# An antibody Fv against the UPF0102 protein KBB46_00415

Target, UPF0102 protein KBB46_00415 from the Patescibacteria group: MAKHNEVGKIGEGIAKEFLMGKGFIFVSANYRKPYGEIDLIFKDISNKYVFIEVKSVSWETPTTGNPSVSHETPHPEENIHPQKIQRLKRVIQTYLVSHEIVGDWQFDVIAVFLDQKNQNAKIRHLKNIILET

Starting antibody Fv: VH: EVQLVQSGAEVKKPGSSVKVSCKASGYNFRKYHISWVRQAPGQGLEWMGEILPKTDSSYYAQKFQGRVTITADESTSTAYMELSSLRSEDTAVYYCARDQDPDTPALGYWGQGTLVTVSS VL: NFMLTQPHSVSESPGKTVTISCTRSSGSITDYDVQWYQQRPGSAPTTVIYRNSERPSGVPDRFSGSIDSSSNSASLTISGLKTEDEADYYCQSLSGSEPILVFGGGTKLTVL

Here is the predicted structure of the unmutated complex.
Amino acid sequence: MAKHNEVGKIGEGIAKEFLMGKGFIFVSANYRKPYGEIDLIFKDISNKYVFIEVKSVSWETPTTGNPSVSHETPHPEENIHPQKIQRLKRVIQTYLVSHEIVGDWQFDVIAVFLDQKNQNAKIRHLKNIILET
Amino acid sequence: EVQLVQSGAEVKKPGSSVKVSCKASGYNFRKYHISWVRQAPGQGLEWMGEILPKTDSSYYAQKFQGRVTITADESTSTAYMELSSLRSEDTAVYYCARDQDPDTPALGYWGQGTLVTVSS
Amino acid sequence: NFMLTQPHSVSESPGKTVTISCTRSSGSITDYDVQWYQQRPGSAPTTVIYRNSERPSGVPDRFSGSIDSSSNSASLTISGLKTEDEADYYCQSLSGSEPILVFGGGTKLTVL
Repeated sequence: MAKHNEVGKIGEGIAKEFLMGKGFIFVSANYRKPYGEIDLIFKDISNKYVFIEVKSVSWETPTTGNPSVSHETPHPEENIHPQKIQRLKRVIQTYLVSHEIVGDWQFDVIAVFLDQKNQNAKIRHLKNIILET
Repeated sequence: EVQLVQSGAEVKKPGSSVKVSCKASGYNFRKYHISWVRQAPGQGLEWMGEILPKTDSSYYAQKFQGRVTITADESTSTAYMELSSLRSEDTAVYYCARDQDPDTPALGYWGQGTLVTVSS
Repeated sequence: NFMLTQPHSVSESPGKTVTISCTRSSGSITDYDVQWYQQRPGSAPTTVIYRNSERPSGVPDRFSGSIDSSSNSASLTISGLKTEDEADYYCQSLSGSEPILVFGGGTKLTVL
């Protein structure tokens, strides 16, 4: 419970630093409404709004042996529940209305793979995810 | 100055409906949520739901789902809460409230309240 | 069931300091901002603290808010108590994974 929340907070911090390092401008974190939330809000270098879902997972070095032929990093975007998609669409729309944003925007997923043994993280930035079921 | 002015007190029979109005002024009505909160006599505050007038999009607490309807009329800057199938335990003061700011789910501005009495 | 638990009543003398607690039943107090509302008898509530510790314009600085992760609670502190502070006080936060606005049960402050 508390330990799981701490991993998520660490992952959000790492994602935030990653995007700032790419020249994105931080706008807000943890934008919350009764019906949903947005983990991070940025503007890219073109001043376009980018709404971000951060997924944090523990990632350990695979042991030796005979693993599957391909050893793929998990794909967290494939696990977005349809109810979560509807809540995300609604809360993004709320943000756009409340801040009078009429230009282009996009939704991204940042997966943060925490390697606690080596105190390191791998990031996969999945751009422009379509919020449809 | 932000103001929320509610309709007057009502006395209702069990099984009927009530519709309370909340006229807003002093701000851009379309861009802020308005919530409805009730308070039974001698009891605490209970959130019922909210609406964002621009999108006509409402969201209800589960307890009230199916009995409450929250609407907004942008032309008059007025929000409405309708509660159906009234029971004696629905006797309460009903408040409308606007968010403190667009980014915080905090109620910053409150109407004066509307007493609804449901008597058998 | 998610709850915000407050003491039913507190009392203190004018000029003194009182603290009203608000304990979150599930999820972390650090994840969801806490608001505090004052309600005098016969009146609508007014906001005295939002976002854990911020005061709306016009609220005296003797009102302060804080959170404590170790007890999973928020606190409203009123220093230099005045008789006009006698009121009911409610905390409020979002419930968590199915967020709705939830109020604490309320605390009656008596200034004697």

The site combined a strand and loop, running from Tyr31 to Tyr35, with a helical surface carrying Arg90, Thr94, Val97, Ser98 and His99. Both antibody chains met the strand and loop. The heavy chain also covered the helical surface, while the light chain reached Asn5 and Lys9.

Antibody residues carry the prefix H: (heavy) or L: (light) and are numbered sequentially along each chain; target residues have no prefix. Each variant was compared with its parent, the best design at that point. Every structure and every effect on binding came from computation, not experiment.

## CDR-H1 and CDR-H2

H:His33Phe replaced a histidine that rested against Lys33 and Tyr35 and hydrogen-bonded to the latter. This variant was predicted to bind far less tightly than the parent and was dropped. No reliable pose emerged, so its contacts were unknown. Phenylalanine is larger than histidine and has no polar ring atoms, and it may have fitted poorly here.

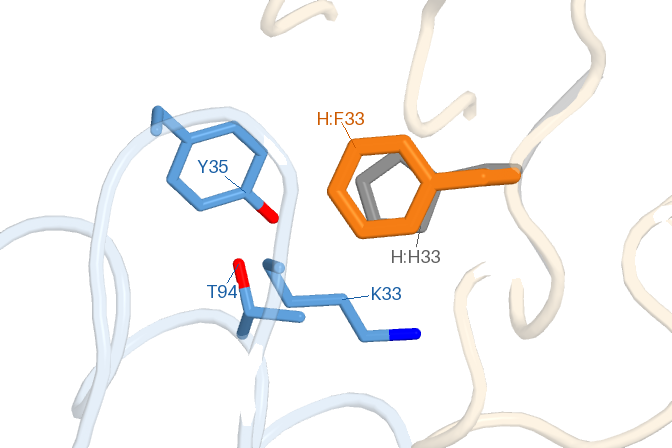
H:His33Phe laid onto the parent's pose, with the old side chain gray, the new one orange, and target residues Lys33, Tyr35 and Thr94 blue. Dashes in these pictures mark polar contacts in a single prediction; only those that persist from model to model count as bonds in the text.

H:Lys31Ile changed a residue that touched Ser98 and hydrogen-bonded to it through the backbone. In the model, the variant seemed to bind more strongly, and it became the parent. Isoleucine kept the backbone bond and lay against Val97. A branched hydrocarbon probably suited this nonpolar spot better than a flexible, charged lysine did.

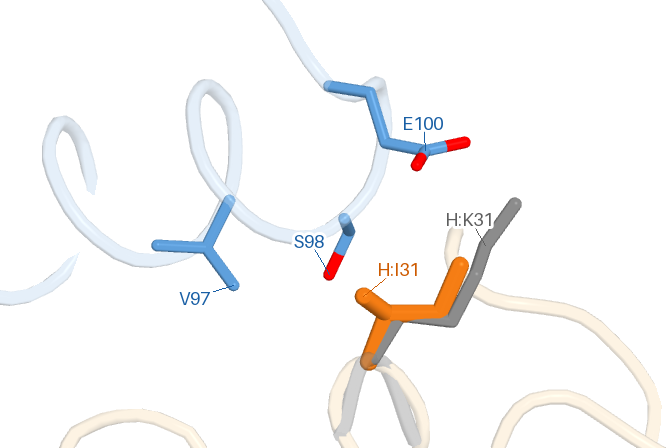
H:Lys31Ile beside target residues Val97, Ser98 and Glu100.

H:Leu52Val shortened a side chain that sat against Thr94 and Val97. This form was predicted to grip the target far less tightly and was set aside. It could not be placed with confidence. Valine is still nonpolar, so the likely problem was shape: it branches closer to the backbone and may not have reached the helix.

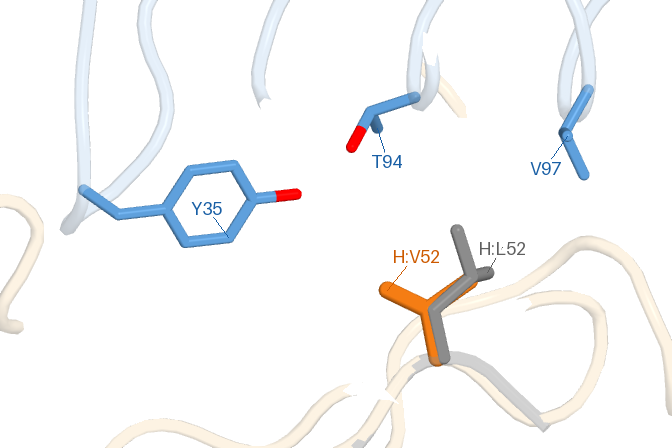
H:Leu52Val laid onto the parent's pose, with target residues Tyr35, Thr94 and Val97.

H:Ile31Leu exchanged isomers at the position that touched Val97 and made a backbone hydrogen bond to Ser98. Predicted binding trailed that of the parent, so isoleucine stayed. Leucine contacted Val97 and Glu100 but lost the bond to Ser98. Its different branching may have shifted the backbone, which suggested that nonpolar character alone was not enough.

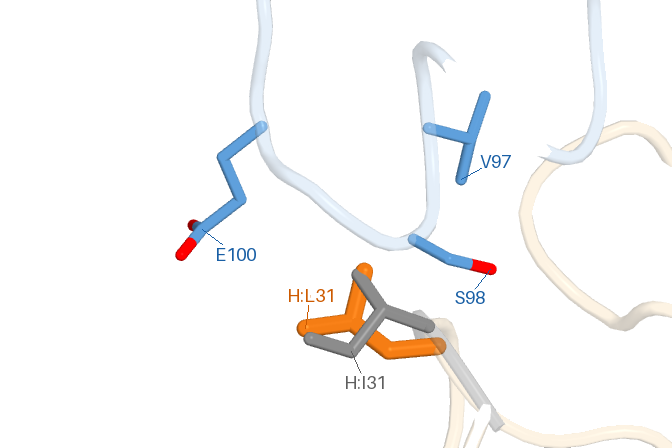
H:Ile31Leu beside target residues Val97, Ser98 and Glu100.

## Around target Pro34 and Val97

L:Pro99Gly altered a CDR-L3 proline that had touched Pro34 in the starting design but had no steady target contact in the parent. Per the model, the change probably boosted affinity by a large margin, and it was carried forward. Glycine only grazed Pro34, but elsewhere H:Thr55 gained contact with Val97, and L:Leu94 with Lys33. Proline restricts the backbone whereas glycine frees it, so the benefit may have come from letting the antibody settle more closely.

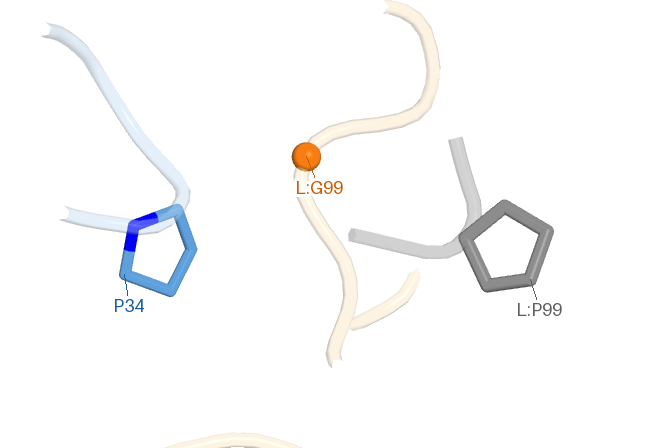
L:Pro99Gly near target Pro34, with the earlier binder laid onto the variant's pose.

H:Ile31Tyr put an aromatic ring where isoleucine now touched both Val97 and Glu100 and held its backbone bond to Ser98. Set against the parent, the variant was far inferior in computed binding and was not kept. Its pose was uncertain. The long, rigid side chain may have been too bulky to sit beside the helix.

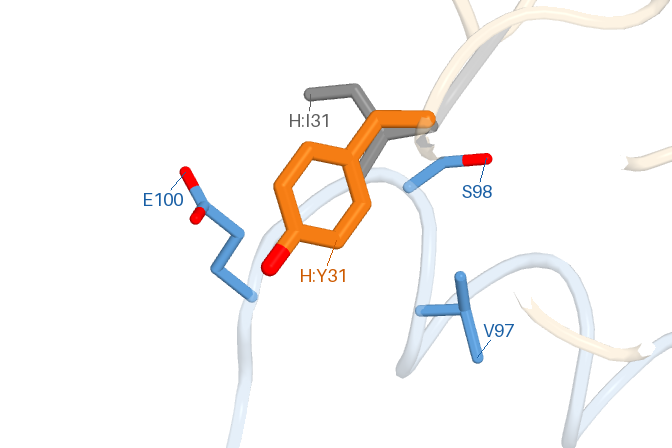
H:Ile31Tyr laid onto the parent's pose, with target residues Val97, Ser98 and Glu100.

## CDR-L1 and target Lys9

L:Thr30Val replaced a threonine that hydrogen-bonded to Lys9 with a nonpolar residue of similar shape. The variant was predicted to bind about as tightly as the parent, which was retained. Valine merely brushed Lys9, and the contact between H:Thr55 and Val97 disappeared. The hydrogen bond was probably worth little, as is common where water can take over from a lost partner.

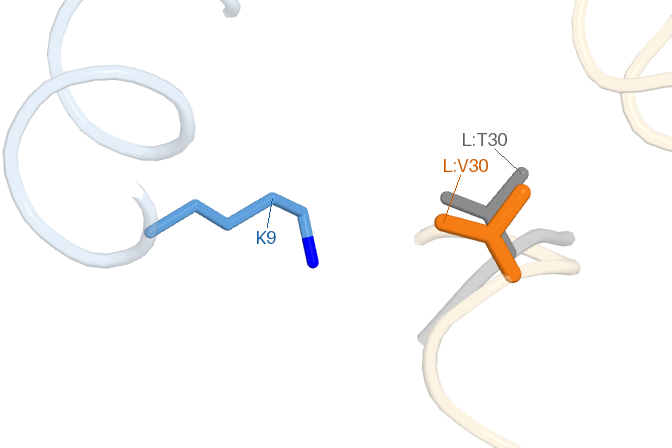
L:Thr30Val beside target Lys9.

L:Thr30Lys swapped the same partner of Lys9 for a positively charged residue. This variant seemed, in the model, to bind about as strongly as the parent, and threonine again stayed. The new lysine lay close to the like charge of Lys9, and L:Leu94 lost contact with Lys33. These contacts did not explain the tolerance, though solvent may have screened the two charges.

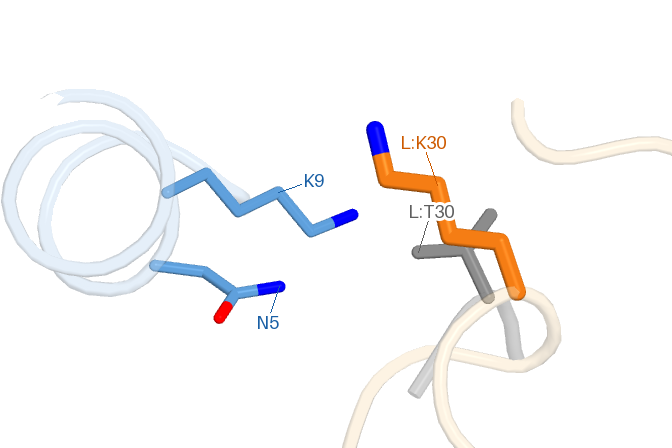
L:Thr30Lys beside target residues Asn5 and Lys9.

## The target loop at Pro34 and Tyr35

H:His33Ala removed the ring that, in this parent, touched Lys33 and hydrogen-bonded to Tyr35. The alanine form was predicted to grip about as tightly, and histidine was retained. Alanine made no lasting target contact, so the histidine's interactions appeared dispensable. Although the parents differed, this suggested that phenylalanine had suffered from its bulk or shape more than from the missing hydrogen bond.

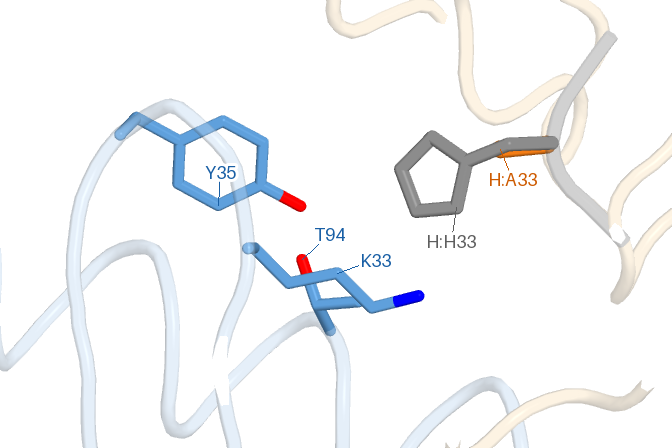
H:His33Ala beside target residues Lys33, Tyr35 and Thr94.

L:Leu94Trp enlarged a CDR-L3 side chain that lay against Lys33 and Pro34. Modelled binding trailed far behind that of the parent, and leucine stayed. Tryptophan touched Pro34 and Tyr35, but with the antibody in a different pose. The large indole probably could not fit the leucine's space and forced a less favorable arrangement.

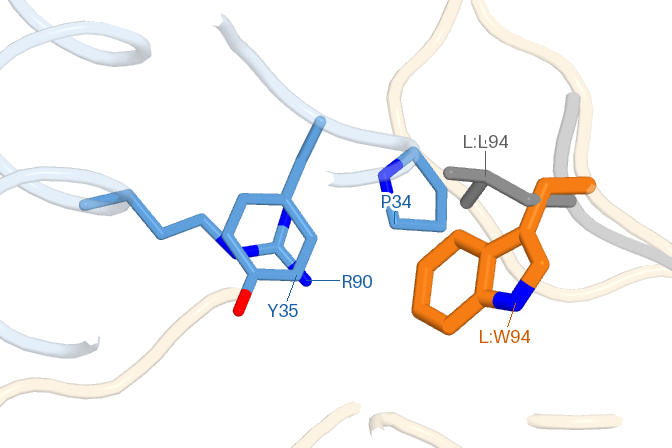
L:Leu94Trp with target residues Pro34, Tyr35 and Arg90, the parent laid onto the variant's pose.

L:Ile100Asp introduced a negative charge at a CDR-L3 position that had only glancing contact with Pro34. Per the model, it probably lowered affinity greatly, and it was dropped. No dependable pose was found, and so light a contact hardly explained the loss. Isoleucine may have supported the loop through nonpolar packing within the antibody, which aspartate could not supply.

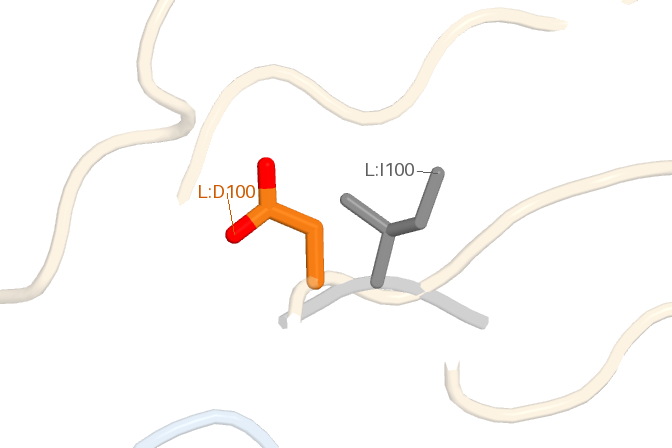
L:Ile100Asp, with no target residue close enough to be drawn.

## CDR-H2 and CDR-H3

H:Leu52Ser placed a small polar residue where leucine met Thr94 and Val97. Compared with the parent, its predicted binding was far inferior, so leucine was kept. As with valine, the model gave no trustworthy pose. Both replacements were shorter, one polar and one not, which suggested that leucine's reach toward the helix mattered.

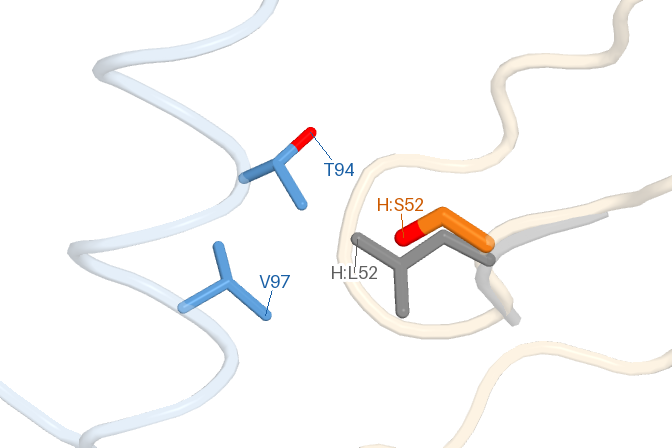
H:Leu52Ser laid onto the parent's pose, with target residues Thr94 and Val97.

H:Asp103Trp changed a CDR-H3 aspartate that touched Tyr31 and hydrogen-bonded to His99. The variant was predicted to bind far less tightly than the parent and was discarded. Its placement on the target was unresolved. Loss of the polar bond, crowding by the indole, or both could have been responsible; this change alone could not separate them.

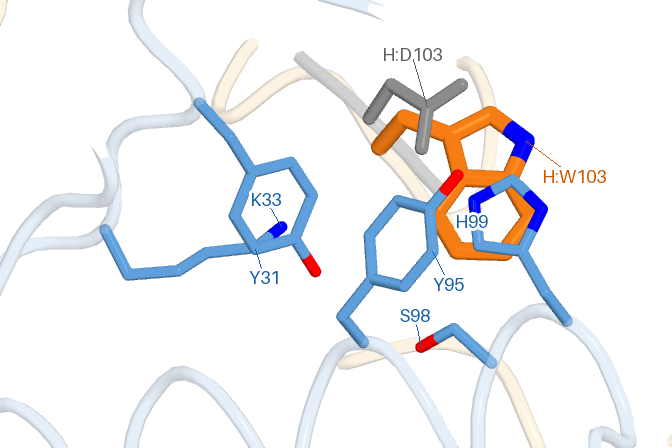
H:Asp103Trp laid onto the parent's pose, with target residues Tyr31, Lys33, Tyr95, Ser98 and His99.

H:Pro105Asn replaced a CDR-H3 proline that rested on Arg32. By prediction, the variant seemed to bind more strongly, and it became the parent. Asparagine hydrogen-bonded to the backbone of Arg32, and H:Thr104 gained a backbone hydrogen bond to Lys33. H:Pro102 now touched Ser98, and L:Leu101 touched Pro34. In exchange, Lys33 lost its salt bridge with H:Asp99 and its contact with H:His33, while H:Asp103 left Tyr31. The new bonds along the target strand, perhaps helped by a freer loop, probably outweighed those losses.

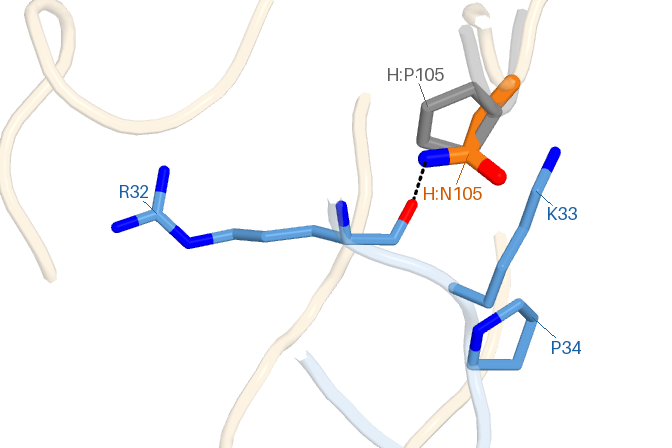
H:Pro105Asn beside target residues Arg32, Lys33 and Pro34.

## The interface as a whole

The best design carried H:Lys31Ile, H:Pro105Asn and L:Pro99Gly. It was predicted to bind far better than the starting design, and its interface was modelled with confidence.

Its sequence: VH: EVQLVQSGAEVKKPGSSVKVSCKASGYNFRIYHISWVRQAPGQGLEWMGEILPKTDSSYYAQKFQGRVTITADESTSTAYMELSSLRSEDTAVYYCARDQDPDTNALGYWGQGTLVTVSS VL: NFMLTQPHSVSESPGKTVTISCTRSSGSITDYDVQWYQQRPGSAPTTVIYRNSERPSGVPDRFSGSIDSSSNSASLTISGLKTEDEADYYCQSLSGSEGILVFGGGTKLTVL

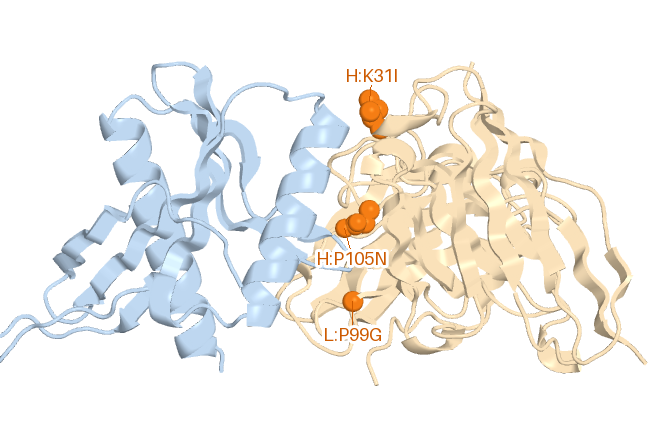
The whole final complex, with the target pale blue, the binder pale orange, and the side chains that differ from the start as orange spheres.

Against the helical surface around Val97, the predictions favored aliphatic side chains of particular shapes: isoleucine at H:31, with its backbone bond to Ser98, and leucine at H:52. Along Arg32 and Lys33 they favored hydrogen bonding from CDR-H3, with asparagine at H:105, while aspartate at H:103 reached His99. Near Pro34 they favored leucine at L:94, flexible glycine at L:99 and nonpolar isoleucine at L:100. H:Tyr59, against Pro34, Tyr35 and Arg90, and L:Asp31, paired with Lys9, also formed part of the interface but were never varied.

The side-chain hydrogen bonds of L:Thr30 and H:His33 appeared to count for little. The changes to avoid, according to the predictions, were shortening H:Leu52, making L:100 acidic, and introducing bulky rings: tyrosine at H:31, phenylalanine at H:33, or tryptophan at H:103 or L:94.